The target is a polyketide cyclase from Lysinibacillus. The site combines helices and loops with a few strand residues, and the binder is a 115-residue nanobody.

Target sequence: MSGKLPDIVKTITLNAPIEKVWDTVATAEKIASWFMPNDFQPIEGHEFTIQSPFGPSPCKVERVDAPHFLRFAWDEDGWFVTFELKEVGEQTEFTLTHGGWKEASHIIPKANAATEAIRTKMDGGWTMIIHHKLKEIAEA

Starting nanobody: QLQLVESGGGLVQAGGSMRLSCAASRTTYTDAVGWHRQAPGKQRELVAKIDSGGTDYADSVKGRFTISRDNTKNTVYLQMNSLKVEDTAVYYCAAYWRIYQQWYWGQGTQVTVSS

Computed backbone of the complex, before any changes:
């Protein structure tokens, strides 16, 4: 518990209705367009795979409250991701959280790299995805 | 796990041509795919890439090199024409994923251009 790195949290207001943003973040084909290939389904308990450069990442959908909330476990080292959607007028506030980070020096088995190093890369990567490719698809 | 394997390198005379191939071990979705090179004593540099915006080339190879992709074979090619001694380097096939902000490399293939 003590010394764990904090969650990555990214919030953006998207110029699209909540149903469009939900489709963008909870549909396998759309997720593959801004993230990585997968066979996701928005069904609690559904096990799926994200295809990563380090090999297939086993994942499991833990909670779905469409069109507002989605949580899944990513890999087997404690990671989770949440998508949280809130209507703001005709726009949607989208919050992505990537948590379950361990101590900075912990070696992530799949990546064979320190947690701090990987988290730093992914913190920037999530920003780029959300503000560019995800936004483009959601607002198209 | 994904593996990138380069082939087609070797020795070639200046002015000649050579085609490099990069085979992926499985169907690969990537944010970009391309070729980099590293000459002795120099930093690795981008040569050519394909992404959602199309193709892009280093200024030093524009008009001489062409990158292409055959999705049915999970293969990326680099056609190198009008080769110069300065093109001598180890050429690496690479894939990029935005989420890691990182290129992931093959083992490399040596290209040597003799005068």
């Amino acid at each position: 518990m003590s010394g764990k790195l904090p969650d990555i949290v990214k919030t953006i207001t998207l110029n699209a209705p909540i149903e469009k943003v939900w489709d963008t973040v909870a549909t396998a084909e759309k997720i593959a367009s801004w993230f990585m290939p997968n066979d996701f389904q928005p069904i609690e308990g559904h096990e799926f795979t994200i295809q990563s450069p380090f090999g297939p990442s086993p994942c499991k959908v833990e909670r779905v409250d469409a069109p507002h909330f989605l949580r899944f476990a990513w890999d087997e080292d404690g990671w989770f991701v949440t998508f949280e959607l809130k209507e703001v007028g005709e726009q949607t506030e989208f919050t992505l959280t990537h948590g379950g980070w361990k101590e900075a020096s912990h070696i992530i088995p799949k990546a064979n790299a320190a947690t701090e190093a990987i988290r730093t890369k992914m913190d920037g990567g999530w920003t780029m995805i959300i503000h560019h490719k995800l936004k483009e698809i959601a607002e198209a | 796990q994904l593996q990138l394997v380069e082939s087609g390198g070797g020795l070639v005379q200046a002015g000649g041509s050579m085609r490099l191939s990069c085979a992926a071990s499985r169907t690969t979705y990537t944010d970009a795919v391309g070729w980099h090179r590293q000459a002795p004593g120099k930093q690795r540099e981008l040569v050519a890439k394909i992404d959602s915006g199309g193709t892009d080339y280093a200024d030093s190879v524009k008009g001489r090199f062409t990158i292409s992709r055959d999705n049915t074979k999970n293969t990326v090619y680099l056609q190198m024409n009008s080769l110069k001694v300065e093109d001598t380097a180890v050429y690496y096939c690479a894939a990029y994923w935005r989420i890691y902000q990182q290129w992931y490399w093959g083992q490399g293939t040596q290209v040597t251009v003799s005068s």

All structures and binding effects here come from calculations on predicted complexes, and none is measured. Numbering is sequential along each chain and follows no antibody scheme. Each round makes a change to the incumbent, the best design so far.

## Round 1: Y29I

What happens when isoleucine replaces Tyr29 in the binder's CDR1?

Result: Predicted affinity stays about level, and the starting design remains the incumbent. Tyrosine rests against target Pro37, whereas isoleucine makes no lasting contact. Elsewhere, binder Gln1 meets target Phe54, and binder Arg98 comes near the like-charged target Lys133.

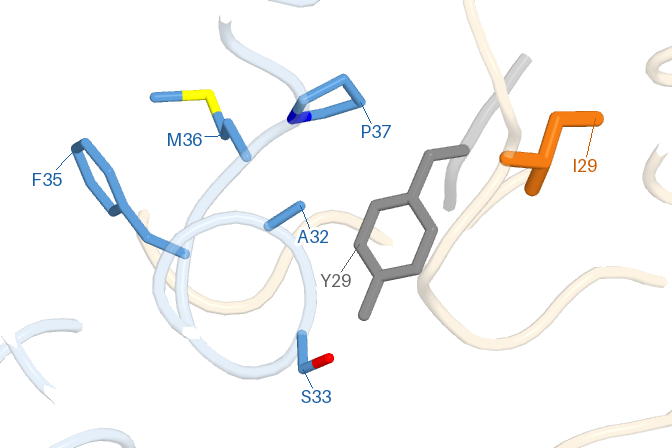
Y29I near target Met36 and Pro37, with the old side chain gray, the new one orange and target residues blue. In every panel, a dashed line is a polar contact in that particular model; a bond that most other predictions lack is treated as absent in the text.

## Round 2: Y100H

How does histidine fare in place of Tyr100 in the binder's CDR3?

Result: The change is predicted to impair binding severely and is dropped. Tyrosine lies against target Pro53, Phe54 and Met122, a nonpolar patch that may suit a smaller, more polar ring poorly. The variant cannot be placed reliably on the target, so its contacts are unknown.

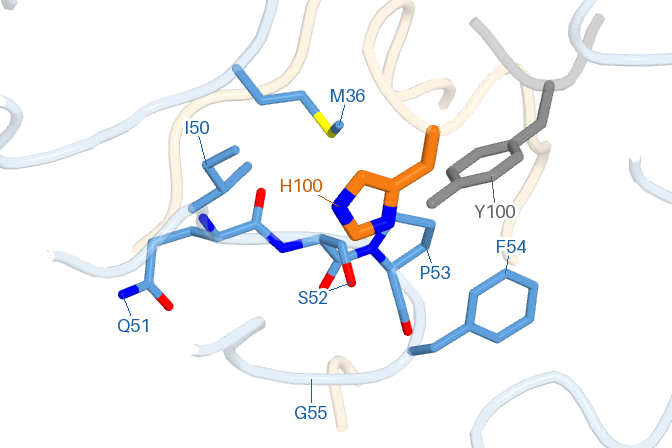
Y100H overlaid on the incumbent's pose, with target Met36, Pro53 and Phe54.

## Round 3: Y29W

What does a larger ring do at binder position 29?

Result: The calculation shows no real preference, so tyrosine stays. Tryptophan reaches target Met36 as well as Pro37, but covering more of this surface apparently adds little.

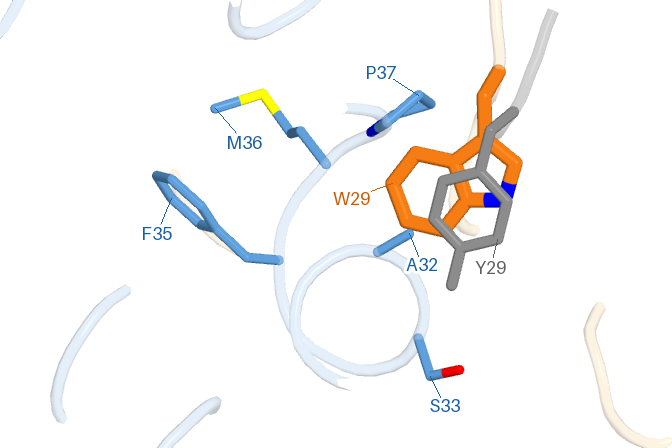
Y29W beside target Phe35, Met36 and Pro37.

## Round 4: R98L

What follows from exchanging CDR3's Arg98 for leucine?

Result: Predicted affinity increases, and R98L is carried forward. Arginine contacts target Ile129, while leucine also reaches Met128 and Lys133 on that helical surface. Binder Asp31 gains a salt bridge to target Lys133. Leucine probably supplies better nonpolar packing while removing a positive charge near the lysine.

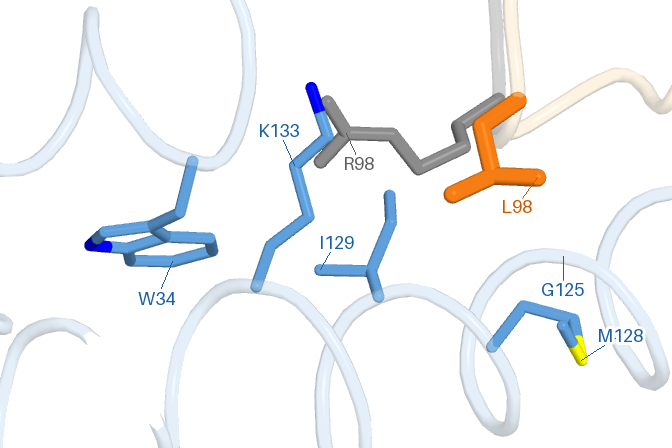
R98L with target Met128, Ile129 and Lys133.

## Round 5: Y104W

How does tryptophan compare with tyrosine at CDR3 position 104?

Result: Y104W is predicted to stabilize the complex and joins the incumbent. Both rings lean on target Pro53 and Phe54. The partners alone do not explain the gain, though the broader indole may cover them more fully.

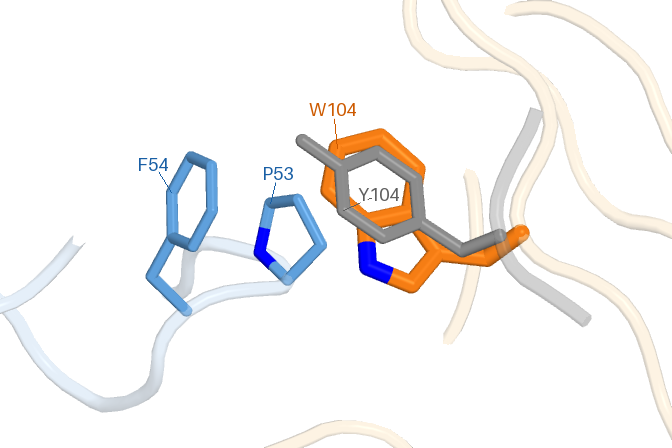
Y104W beside target Pro53 and Phe54.

## Round 6: W97L

What if CDR3's Trp97 becomes leucine?

Result: Predicted affinity decreases, so tryptophan is retained. Leucine still touches target Met36 and Pro53, but binder Ile99 loses contact with that methionine. A flat aromatic ring may support the surrounding packing better than a branched side chain.

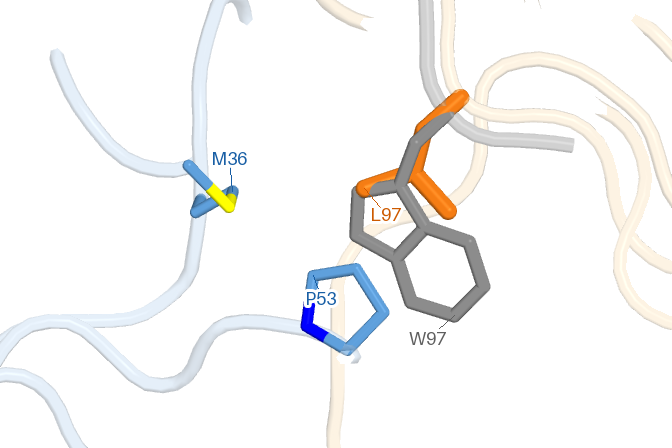
W97L with target Met36 and Pro53.

## Round 7: Q101S

What comes of shortening CDR3's Gln101 to serine?

Result: Predicted binding is essentially unchanged, and glutamine stays. Both residues hydrogen-bond to the backbone of target Lys121. Serine trades packing against target Gly124 and Gly125 for contact with Lys121 and a hydrogen bond to the Gly125 backbone, while binder Ile99 loses touch with target Gly125. These effects may cancel.

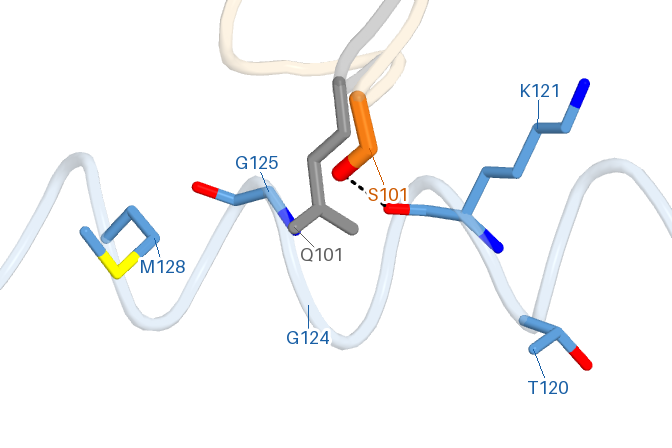
Q101S near target Lys121, Gly124 and Gly125.

## Round 8: Y100F

What happens when binder Tyr100 loses its hydroxyl?

Result: The change is about neutral in the calculation and is not adopted. Phenylalanine keeps the same contacts with target Met36, Pro53, Phe54 and Met122, suggesting that the ring does most of the work.

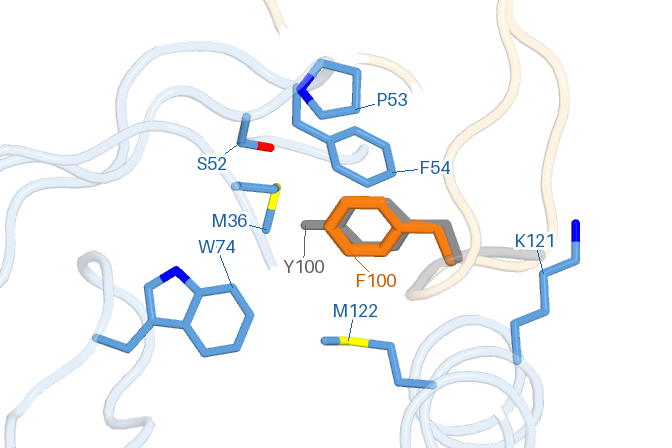
Y100F among target Met36, Pro53, Phe54 and Met122.

## Round 9: T30A

How does alanine fare in place of CDR1's Thr30?

Result: Computed affinity hardly moves, and the incumbent stands. Threonine touches target Met36 and alanine has no consistent partner, so that contact seems to contribute little.

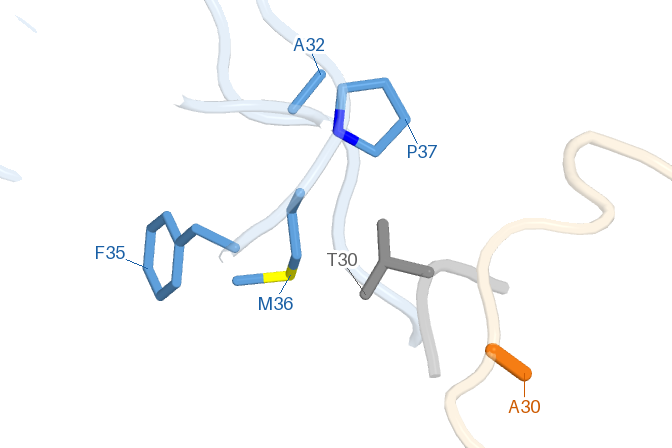
T30A near target Ala32, Met36 and Pro37.

## Round 10: Y29G

What does removing the side chain at binder position 29 do?

Result: Y29G is predicted to boost binding and is kept. Neither the incumbent's tyrosine nor the glycine touches the target steadily. However, binder Thr30 gains a hydrogen bond to the backbone of target Ala32, and binder Trp97 reaches target Ser52. Glycine may let CDR1 take a shape less accessible to tyrosine, isoleucine or tryptophan.

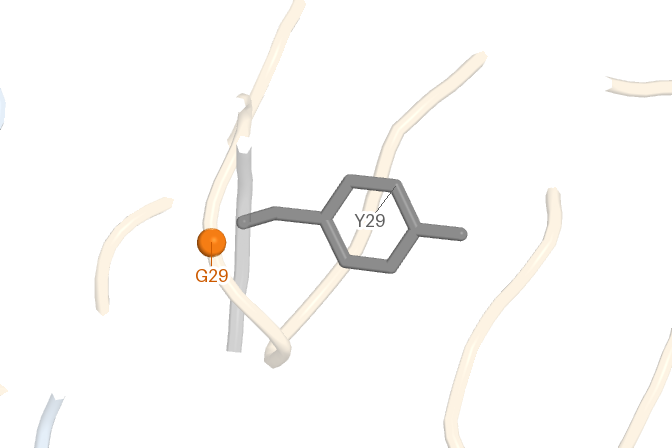
Y29G, with no target residue near enough to be drawn.

## Round 11: D31L

What if leucine takes the place of CDR1's Asp31?

Result: Predicted affinity decreases sharply, and aspartate stays. The salt bridge to target Lys133 disappears, and leucine only grazes target Phe35 and Pro37. Binder Leu98 also loses that lysine. Binder Ser52 now hydrogen-bonds to it and binder Thr27 meets target Pro37, but these apparently cannot replace the charge pair.

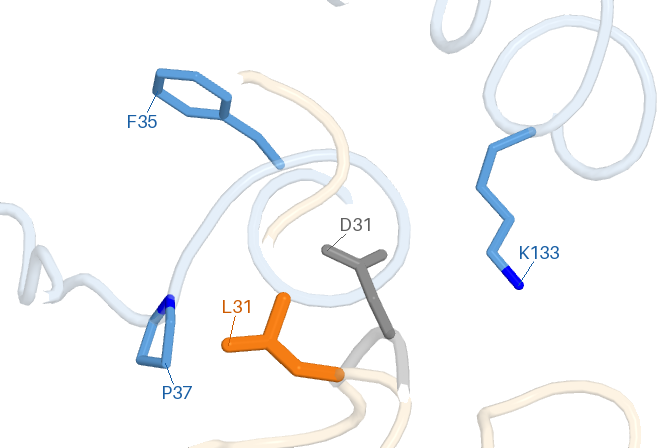
D31L with target Phe35, Pro37 and Lys133.

## Round 12: W97Y

How does tyrosine compare with tryptophan at binder position 97?

Result: The two give similar predicted affinity, leaving the incumbent in place. Tyrosine keeps target Met36 and Pro53 but not Ser52, and binder Thr30 loses its hydrogen bond. Read alongside W97L, this suggests that an aromatic ring matters more than its exact size.

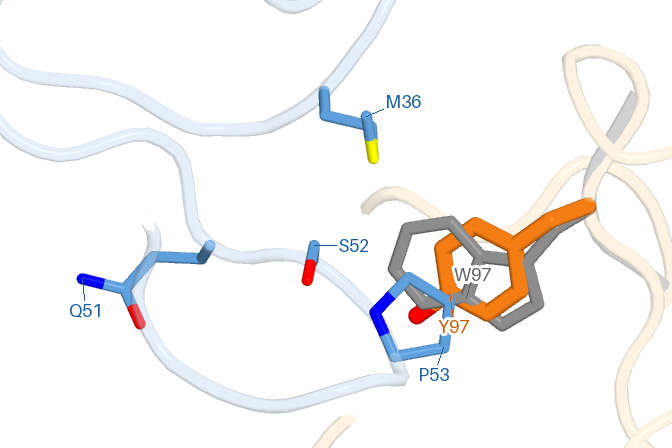
W97Y beside target Met36, Ser52 and Pro53.

## Round 13: I99Y

What follows when CDR3's Ile99 becomes tyrosine?

Result: I99Y is disfavored by the calculation and set aside. Isoleucine nestles among target Phe35, Met36, Met122, Trp126 and Ile129. Tyrosine keeps these, adds target Trp74 and Gly125, and hydrogen-bonds to target Trp126. Yet binder Gln1, Thr30 and Trp97 lose their links to target Phe54, Ala32 and Met36, respectively. The bulkier residue may fit only by displacing the rest of the binder.

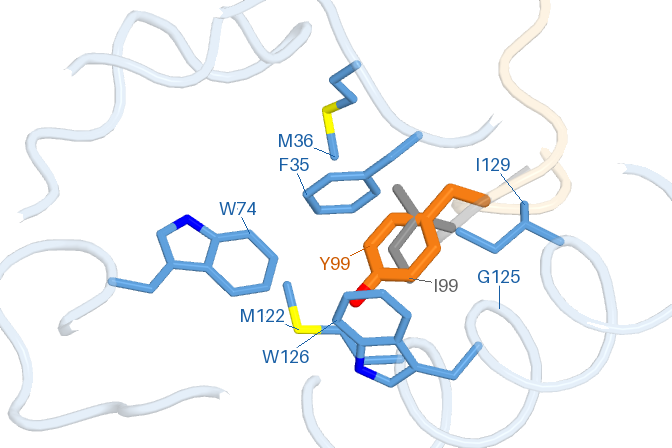
I99Y among target Phe35, Met36, Trp74, Met122, Trp126 and Ile129.

## Round 14: W104S

What does serine do at binder position 104?

Result: It is predicted to destabilize the complex greatly, so tryptophan remains. Where the indole covers target Pro53 and Phe54, serine merely brushes the proline. Binder Leu2 loses both its packing and its backbone hydrogen bond with target Pro53, and binder Thr30 loses its bond to target Ala32. The large ring probably helps seat the framework against the target loop.

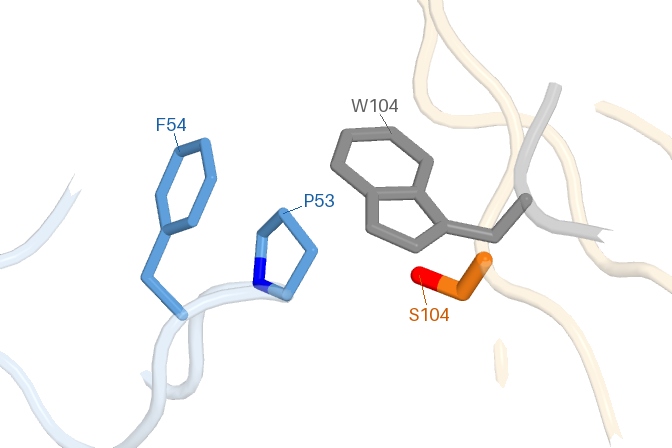
W104S beside target Pro53 and Phe54.

## Round 15: Y100S

How does serine fare at binder position 100?

Result: Y100S is predicted to diminish binding steeply and is not kept. Tyrosine's packing against target Pro53, Phe54 and Met122 gives way to glancing contact with target Lys121 and Met122. Binder Thr28, Trp97 and Gln102 pick up contacts on the vacated loop, while binder Thr30, Leu98 and Ile99 lose some of theirs. Together with the histidine and phenylalanine variants, this points to a need for a largely nonpolar ring.

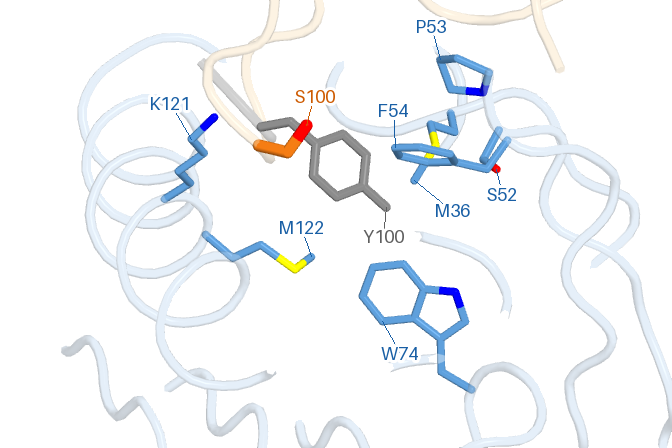
Y100S with target Pro53, Phe54, Lys121 and Met122.

## The best design

The final incumbent carries Y29G+R98L+Y104W, and its predicted affinity is far higher than that of the start.

Final sequence: QLQLVESGGGLVQAGGSMRLSCAASRTTGTDAVGWHRQAPGKQRELVAKIDSGGTDYADSVKGRFTISRDNTKNTVYLQMNSLKVEDTAVYYCAAYWLIYQQWWWGQGTQVTVSS

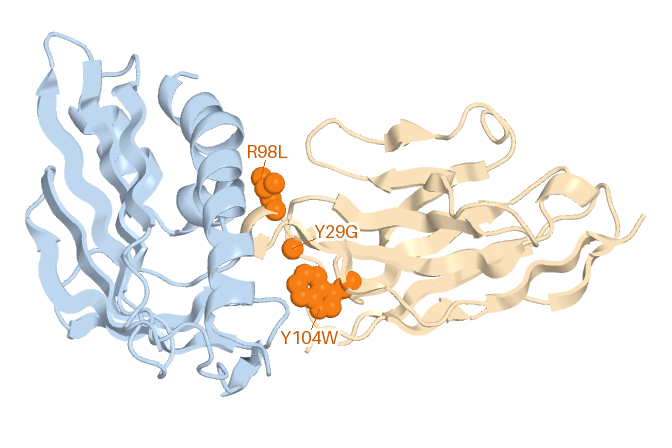
The whole final complex, with the target pale blue, the binder pale orange and the side chains that differ from the start as orange spheres.

## What this target wants

The predictions favor a hydrophobic CDR3 spanning the target's Pro53–Phe54 loop and the nearby helical surface. On the binder, that means tryptophan or tyrosine at 97, leucine over arginine at 98, isoleucine over the bulkier tyrosine at 99, tyrosine or phenylalanine at 100, and tryptophan at 104.

Around this core, the models favor binder Asp31 paired with target Lys133, and glycine at binder position 29, probably for loop shape. Binder Leu2 bonds to the backbone of target Pro53, while binder Gln101 and Gln102 hydrogen-bond to target Lys121. Q101S and T30A are tolerated, though both are tested only before Y29G.

The binder changes the predictions most strongly advise against are replacing Asp31 with a nonpolar residue such as leucine, putting histidine at 100, and shrinking the ring at 100 or 104 to serine.